The target is a DUF151 domain-containing protein.

Target sequence: MDVLIDSIRAVETPTGMVPVVLLAPRDDPESEAVFAIYVGVDEARSIARGQDAVDLPRPFTHDLFLDAIEELGGRVATVAVSDLEEGTYYADLELDTPRTEASLDARPSDAIALAARTGAPIAVDDDLFESESQNRQEFEDLAEIRELMRHE

Starting binder, a nanobody numbered sequentially along its chain: QVQLQESGGGLVQTGGSLRLSCKASGRTRRIFMMAWSRQAPGKQREFVASIIFQNGGTYYSGSVKGRFTVSRDNAKETVYLQMNDLKPEDSAVYYCAALEPPPSRRSGTSFDYWGRGTQVTVSS

The two are predicted to dock like this:
């Protein structure tokens, strides 16, 4: 299932804020079903910066990684959240390179950060989305992470 | 419902080590975070350490950072607290806690589930 980044929201916990990336179906962006991926603050910041095309004086880690891929003649072709094992989501980072196509195992947060920068398609396995998606209403009252970052 | 059972507490000398365990049972599928808190006699319960299940992220209070380590096993139903370089002020009942993902209006002021606690006593 092709998805898009719907929003990045903040879950408040007794020990602080935990970001959540919400993925909505591309063909139905206002669907009640969303796929939620919990990430660290630095990872959420990177994803948001990638979406906003923020230029930095020094490249962030994901920017440097893309620069290296591109200097070697490659590109990010697709990103897929493809597996859940013992409560942890796994992603595949599909690269096109001059010599071959490559598939790398990646954290969903890193793969999504690269997709946000490149516009590469993001997918979630159909069975995984059906079994693990949550209702959008569970998240609608949460603050968006961009608003919290702007008040820093 | 989730049930939490702590174990591994006991008496240890200053500078010593203990490892606490917390086993989660019941409907554990939705647990997103587990944490350790402690309460000394006459004091408020205070946060010690936490671990986020989906990404393995850990957080520590300033008083234990560098001495304590929170971790979980590969089965994801047991969380550990390795306590090193123990001090008398670490003496407390240690509680395991768990948090499920929020419903839309729940504030993050409290954990959803708590264990019964295990006593840690550090002697001089």
């Amino acid at each position: 299932m092709d998805v898009l980044i719907d929003s990045i929201r903040a879950v408040e916990t007794p020990t602080g804020m935990v970001p959540v990336v919400l993925l909505a179906p591309r063909d139905d962006p206002e669907s009640e079903a969303v796929f939620a991926i919990y990430v660290g603050v630095d990872e959420a910041r990177s994803i948001a910066r990638g979406q906003d095309a923020v230029d930095l004086p020094r490249p962030f880690t994901h920017d440097l990684f893309l620069d290296a891929i591109e200097e070697l003649g490659g590109r990010v072709a697709t990103v897929a959240v493809s597996d859940l094992e013992e409560g942890t989501y796994y992603a595949d980072l599909e690269l096109d390179t001059p010599r071959t196509e490559a598939s790398l195992d990646a954290r969903p947060s890193d793969a999504i950060a690269l997709a946000a920068r490149t516009g590469a398609p993001i997918a979630v396995d159909d069975d995984l989305f059906e079994s693990e998606s949550q209702n959008r209403q569970e998240f609608e009252d949460l603050a968006e992470i961009r608003e919290l970052m702007r008040h820093e | 419902q989730v049930q939490l059972q702590e174990s591994g507490g006991g008496l240890v000398q200053t500078g010593g080590s203990l490892r606490l365990s917390c086993k989660a049972s019941g409907r554990t599928r939705r647990i997103f975070m587990m944490a350790w808190s402690r309460q000394a006699p006459g004091k408020q319960r205070e946060f010690v350490a936490s671990i986020i299940f989906q990404n393995g992220g850990t957080y520590y209070s300033g008083s234990v950072k560098g001495r304590f380590t929170v971790s979980r096993d590969n089965a994801k139903e047991t969380v550990y607290l390795q306590m090193n370089d123990l001090k008398p002020e670490d003496s407390a009942v240690y509680y395991c806690a768990a948090l499920e993902p929020p419903p839309s209006r729940r504030s993050g002021t409290s954990f959803d589930y708590w264990g019964r606690g295990t006593q840690v006593t550090v002697s001089s």

Every structure and every change in binding described here is a computational prediction, with nothing measured in the lab.

In the first trial, introducing S107→P into the binder leaves its predicted affinity about the same. S107 sits in the CDR3 loop and only grazes target E12, and the proline makes no lasting contact. Proline restricts the backbone, but this part of the loop appears to accept that. The starting design remains the baseline, the best design so far, on which each trial builds.

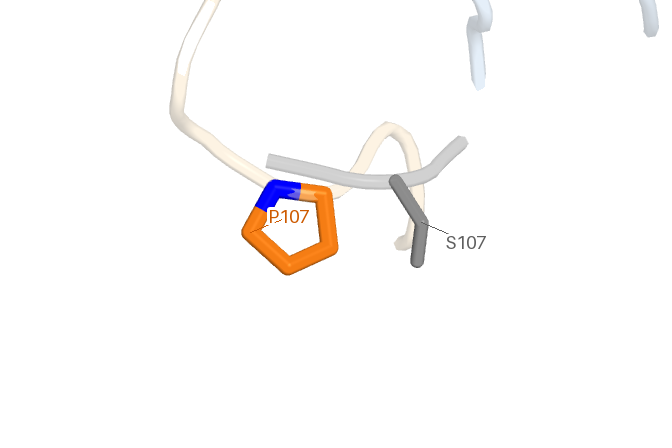
The site of binder S107→P, with the old side chain gray and the new one orange; target residues, blue in close-ups, are too distant to appear here. Throughout, dashed lines are the polar contacts of just the one model drawn; the description keeps to bonds found in a majority of the models.

Consider R29→N with R105→K, a pair that tends to leave modelled binding alone. Binder R29 in CDR1 forms a salt bridge with target E132, and R105 in CDR3 forms another with target D141. Neither replacement holds a steady contact, although lysine keeps the positive charge. These bridges seem to contribute little, as is common for charge pairs exposed to water. Neither mutation is kept.

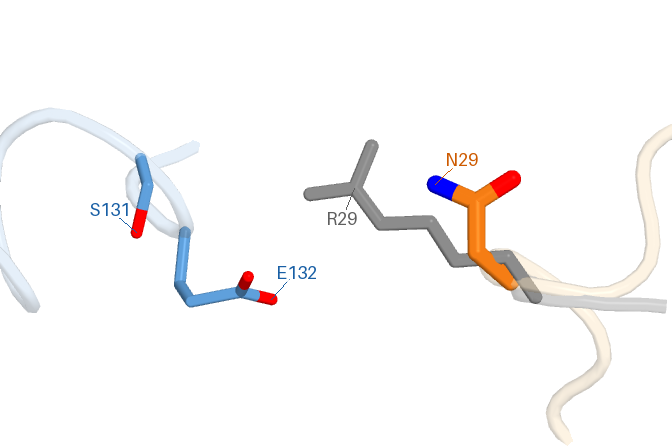
Binder R29→N beside target S131 and E132.

If R105→P and F111→L are engineered into CDR3, the target is expected to find the binder a far looser partner. In the baseline, R105 pairs with target D141 and F111 rests against target P14, but the variant cannot be placed reliably. The previous trial suggests that losing the salt bridge is tolerable. A loop distorted by proline or the loss of the aromatic ring is a likelier cause, though this trial cannot separate them. Both mutations are dropped.

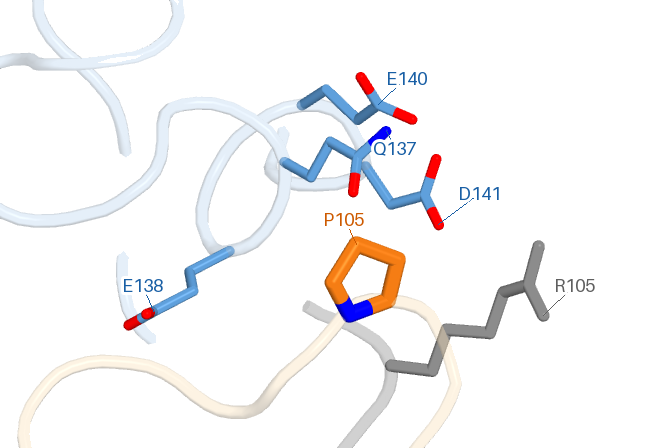
Binder R105→P with target Q137, E138, E140 and D141.

Relative to the baseline, G108→A makes the predicted interaction neither stronger nor weaker. This CDR3 glycine brushes target E12, T13 and P14, while alanine forms a backbone-to-backbone hydrogen bond with E12. A new hydrogen bond need not bring a net gain, since both partners give up bonds to water to make it. The baseline keeps its glycine.

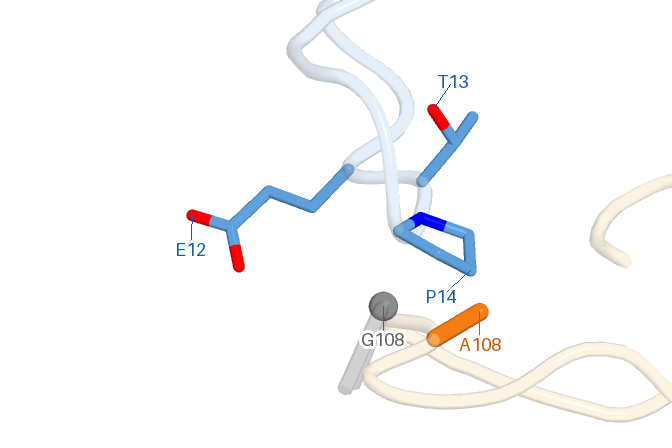
Binder G108→A alongside target E12, T13 and P14.

The computed result for G108→T is essentially unaltered binding. Threonine skims the same target stretch, E12 to P14, that glycine does. The position apparently has room for a small branched side chain without offering it much to grip, and the mutation is not adopted.

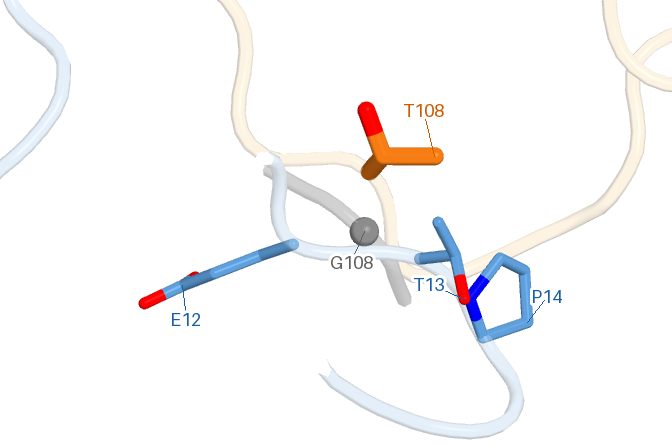
Binder G108→T next to target E12, T13 and P14.

Introducing F32→Y into CDR1 sharply decreases predicted affinity. The phenylalanine lies against target V18 and Y38, whereas the tyrosine variant has no dependable binding geometry. The only addition is a hydroxyl, which may crowd this hydrophobic contact or be buried without a hydrogen-bond partner. Even a conservative mutation can be costly, and F32 stays.

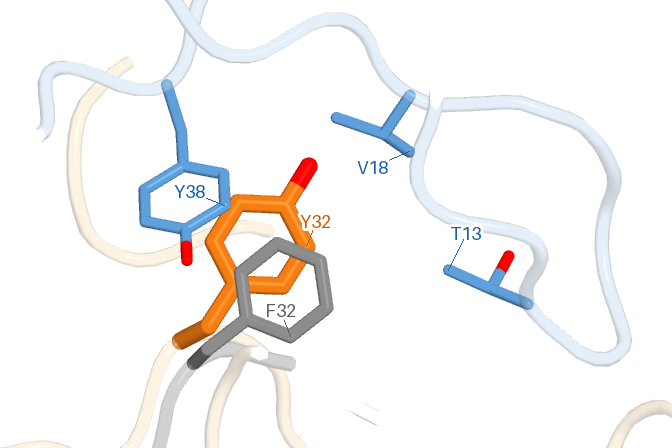
Binder F32→Y among target T13, V18 and Y38.

Consider S104→K together with T109→F, which tends to worsen predicted binding. Both lie in CDR3, where S104 nestles against target E138 and shares a backbone hydrogen bond with it, and T109 lightly touches target P14. Both replacements are much bulkier and may not fit, but the variant's placement is too uncertain to show which matters. The baseline stands.

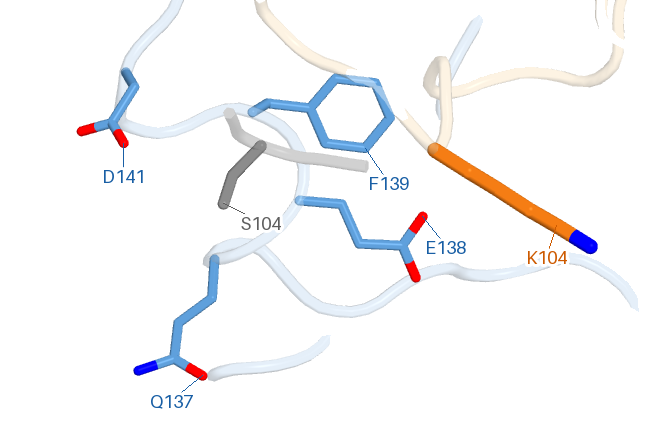
Binder S104→K, with the variant overlaid on the earlier design's pose, near target Q137, E138, F139 and D141.

If R30→I and Q54→N are built in, the binder is predicted to become a looser partner. R30 in CDR1 hardly reaches target E138. Q54 in CDR2 is much more involved, contacting target I37, Y38 and Y89 and hydrogen-bonding to the backbone of Y38. Asparagine carries the same amide on a shorter side chain and might fall short of that bond. With two mutations and no trustworthy model of the complex, this remains an inference. Neither is retained.

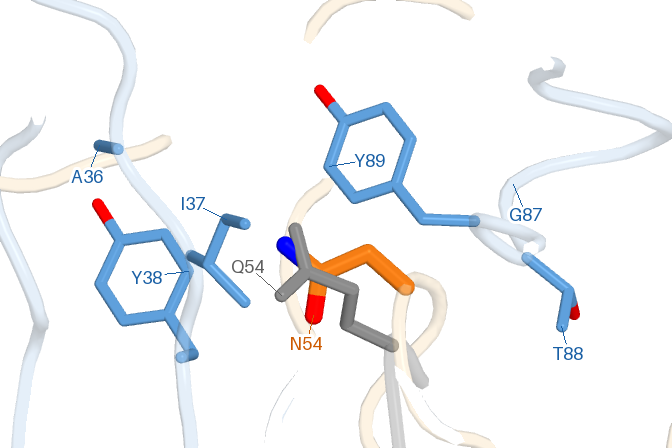
Binder Q54→N with target A36 to Y38 and G87 to Y89.

Relative to the baseline, M33→I with G108→I makes the modelled interaction far weaker. M33 in CDR1 leans on target T13, and G108 in CDR3 passes lightly over target E12 to P14. The variant finds no convincing position on the target. Because position 108 accepts alanine and threonine, suspicion falls on replacing the flexible methionine with a branched residue, although isoleucine could also be too large at 108. Both mutations are discarded.

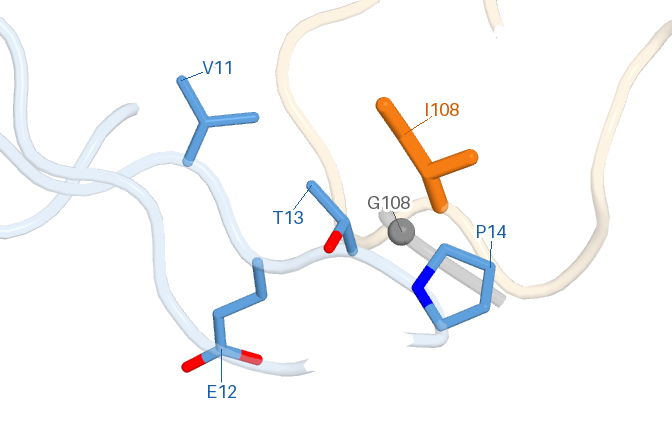
Binder G108→I beside target V11, E12, T13 and P14.

The computed result for R30→L with N55→D is tighter binding. At binder position 30, a faint contact with target E138 gives way to no steady contact. In CDR2, N55 only grazes target Y38, V39 and G40, whereas D55 settles against target V39 and S109, hydrogen-bonding to both the backbone and side chain of S109. A carboxylate is well suited to accepting bonds from a backbone amide and a serine hydroxyl, so D55 is a plausible source of the gain, though it is not tested alone.

The neighbours adjust too. Binder I52 gains contact with target Y38, and binder F53 and Q54 gain hydrogen bonds to target T88 and G87, respectively. Meanwhile, binder F32 loses target V18 and Q54 loses target I37. Both mutations enter the baseline.

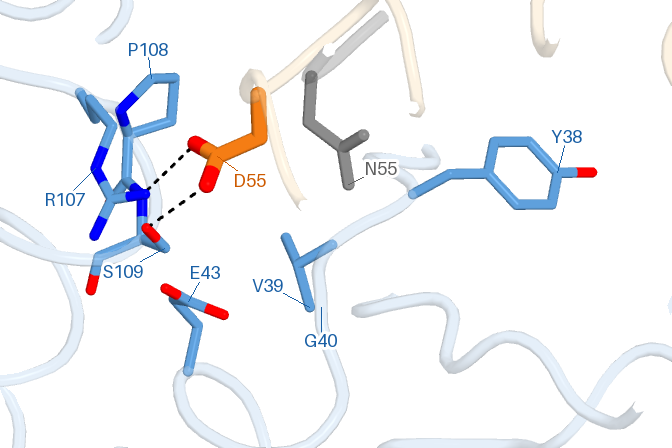
Binder N55→D amid target residues including Y38, V39, G40, R107 and S109.

Introducing S107→P into this new baseline leaves predicted affinity about where it is. This time the CDR3 proline sits against target E12, which the serine only brushes. The closer contact brings no evident benefit, so the serine stays.

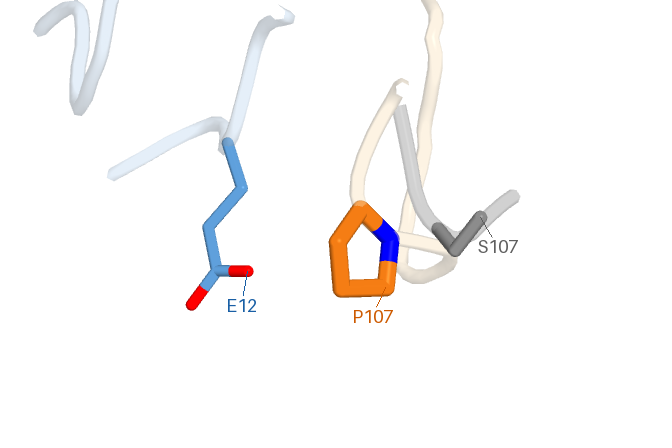
Binder S107→P next to target E12.

Consider I52→L in CDR2, which tends to improve modelled binding. Isoleucine contacts target V18 and Y38, and leucine keeps both while also reaching target V39. The two side chains are equal in size, but leucine branches farther from the backbone, which probably fits this hydrophobic patch better. L52 is carried forward.

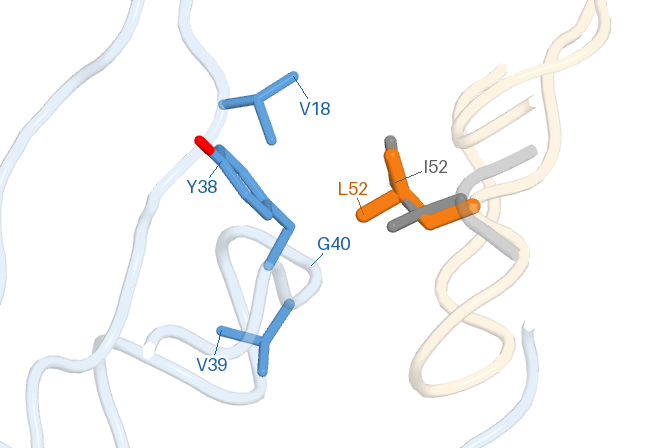
Binder I52→L with target V18, Y38, V39 and G40.

If Y59→F is engineered into CDR2, the target is expected to find the binder a tighter partner. The tyrosine contacts target V18, G40 and V41 and hydrogen-bonds to the backbone of V39 and V41. Phenylalanine gives up those bonds and lies against target V18, P19 and G40. Without its hydroxyl, the ring may be freer to settle on nonpolar surface.

Changes in CDR3 could also contribute. Binder P102 gains contact with target Y38, S104 gains a hydrogen bond to target E138, and R105 meets target Q137, while L99 loses target T13. F59 joins the baseline.

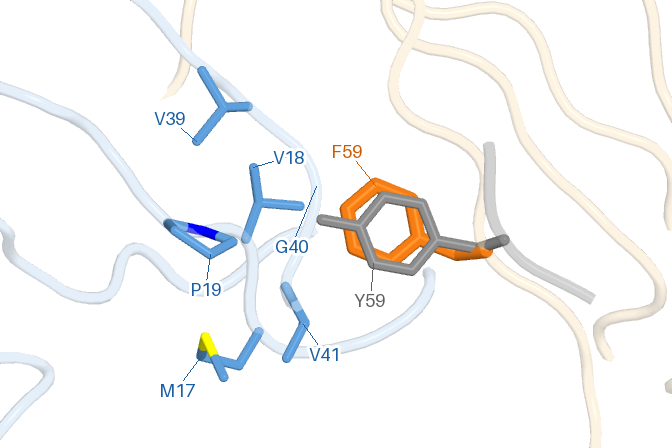
Binder Y59→F with target M17 to P19 and V39 to V41.

Relative to the baseline, Q54→F with R105→H makes the predicted interaction far weaker. Binder Q54 hydrogen-bonds to the target backbone at Y38, G87 and Y89, and phenylalanine trades these bonds for nonpolar contacts with target V18, Y38 and V39. In CDR3, histidine keeps none of the arginine's contacts with target Q137, E138 and D141. The binder shifts, and its L52 loses the very patch that F54 now occupies, suggesting that the ring displaces a useful neighbour. The mutations cannot be judged separately, and both are rejected.

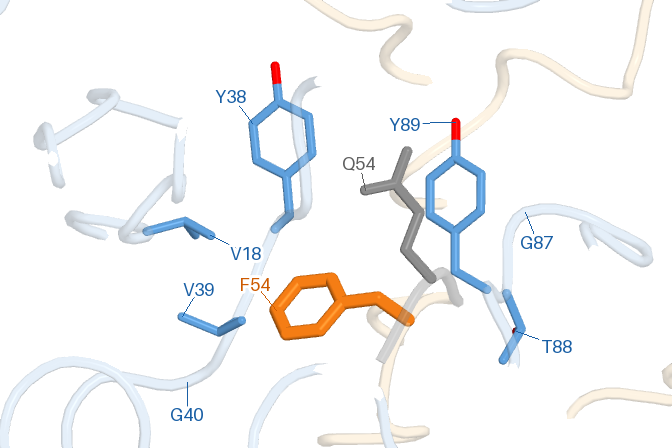
Binder Q54→F among target residues including V18, Y38, V39, G87 and Y89.

The computed result for P101→L is tighter binding. Neither residue at this CDR3 position makes steady contact with the target, so direct contacts do not explain the gain. Elsewhere, binder L30 comes to rest on target L84, E86 and G87, while binder R105 no longer lies against target Q137. Removing the proline may relax the loop and let the binder seat differently. L101 becomes part of the baseline.

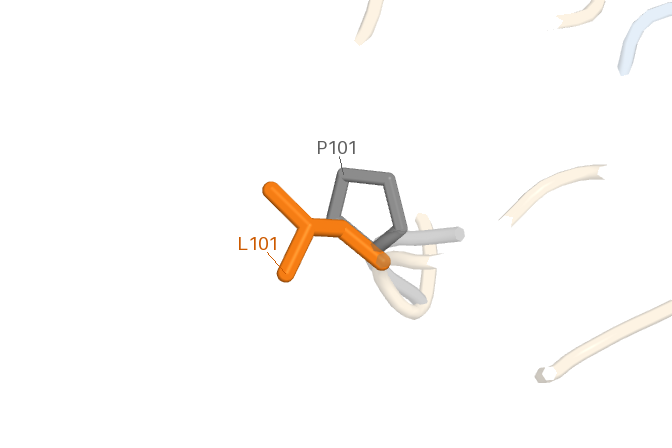
Binder P101→L, with no target residue near enough to be shown.

Introducing L52→G into CDR2 greatly decreases predicted affinity. Leucine covers target V18, Y38 and V39, and the glycine variant cannot be positioned with any certainty. Removing the side chain probably leaves a hydrophobic gap and may also loosen the loop. The baseline keeps L52.

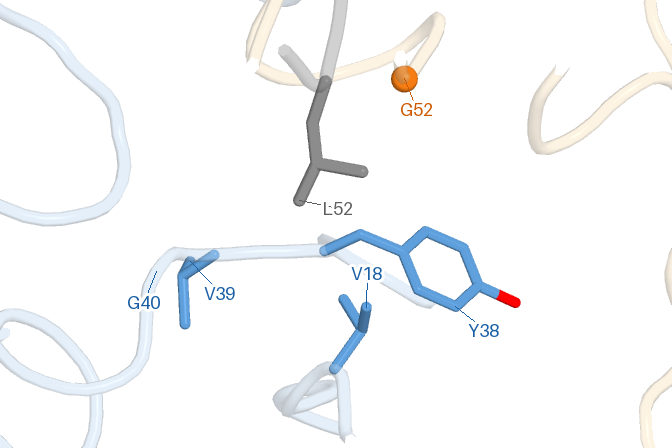
Binder L52→G facing target V18, Y38, V39 and G40.

Consider P102→Y in CDR3, which is predicted to worsen binding severely. Proline fits against target Y38, but the larger tyrosine makes only glancing contact with target Y38 and Q134. Binder L30 also loses target L84, E86 and G87. New contacts elsewhere, including a salt bridge from binder R29 to target E132, evidently do not compensate. Proline's compact ring probably provides both fit and loop shape here, and it is retained.

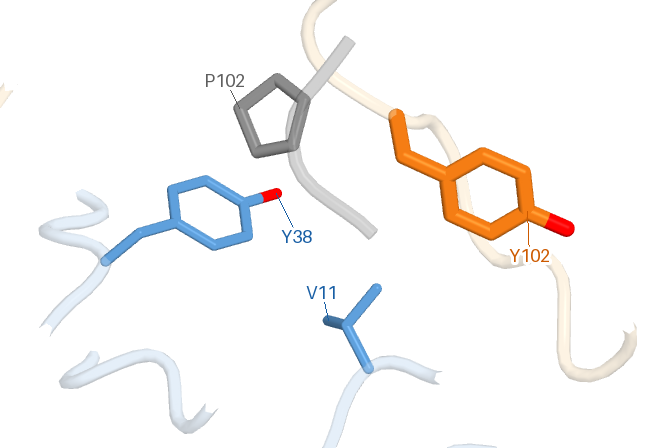
Binder P102→Y near target V11 and Y38, with the old binder overlaid on the new pose.

The best design overall carries R30→L, I52→L, N55→D, Y59→F and P101→L. It is predicted to bind far better than the starting nanobody, and its interface is modelled with confidence.

Final sequence: QVQLQESGGGLVQTGGSLRLSCKASGRTRLIFMMAWSRQAPGKQREFVASILFQDGGTFYSGSVKGRFTVSRDNAKETVYLQMNDLKPEDSAVYYCAALELPPSRRSGTSFDYWGRGTQVTVSS

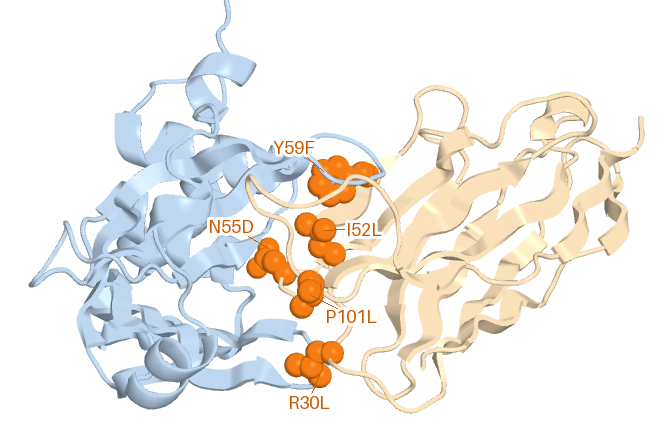
The whole final complex, with the target pale blue, the binder pale orange and the side chains that differ from the start shown as orange spheres.

The predictions favor a binder that covers target V18, Y38 and V39 with closely fitting nonpolar side chains. On the binder, that means leucine at 52, phenylalanine rather than tyrosine at 32 and 59, and proline at 102. Beside this patch, they favor polar residues that bond to the target backbone, with Q54 reaching target Y38, G87 and Y89, and D55 reaching target S109. Binder M33 and F111 cover target T13 to P14 and T15, and binder L30 meets target L84, E86 and G87. Support for positions 30, 33, 54, 55 and 111 is less direct, since each is mutated only as part of a pair.

In CDR3, the predictions prefer leucine to proline at 101, even without a steady contact. Binder S104, R105 and R106 engage the target around E138 and D141, although the D141 salt bridge appears dispensable in the starting design. Positions 107 and 108 tolerate the small replacements tried but gain nothing from them. The clearest things to avoid are adding a hydroxyl at binder position 32, removing the side chain at 52 and putting a bulky tyrosine at 102.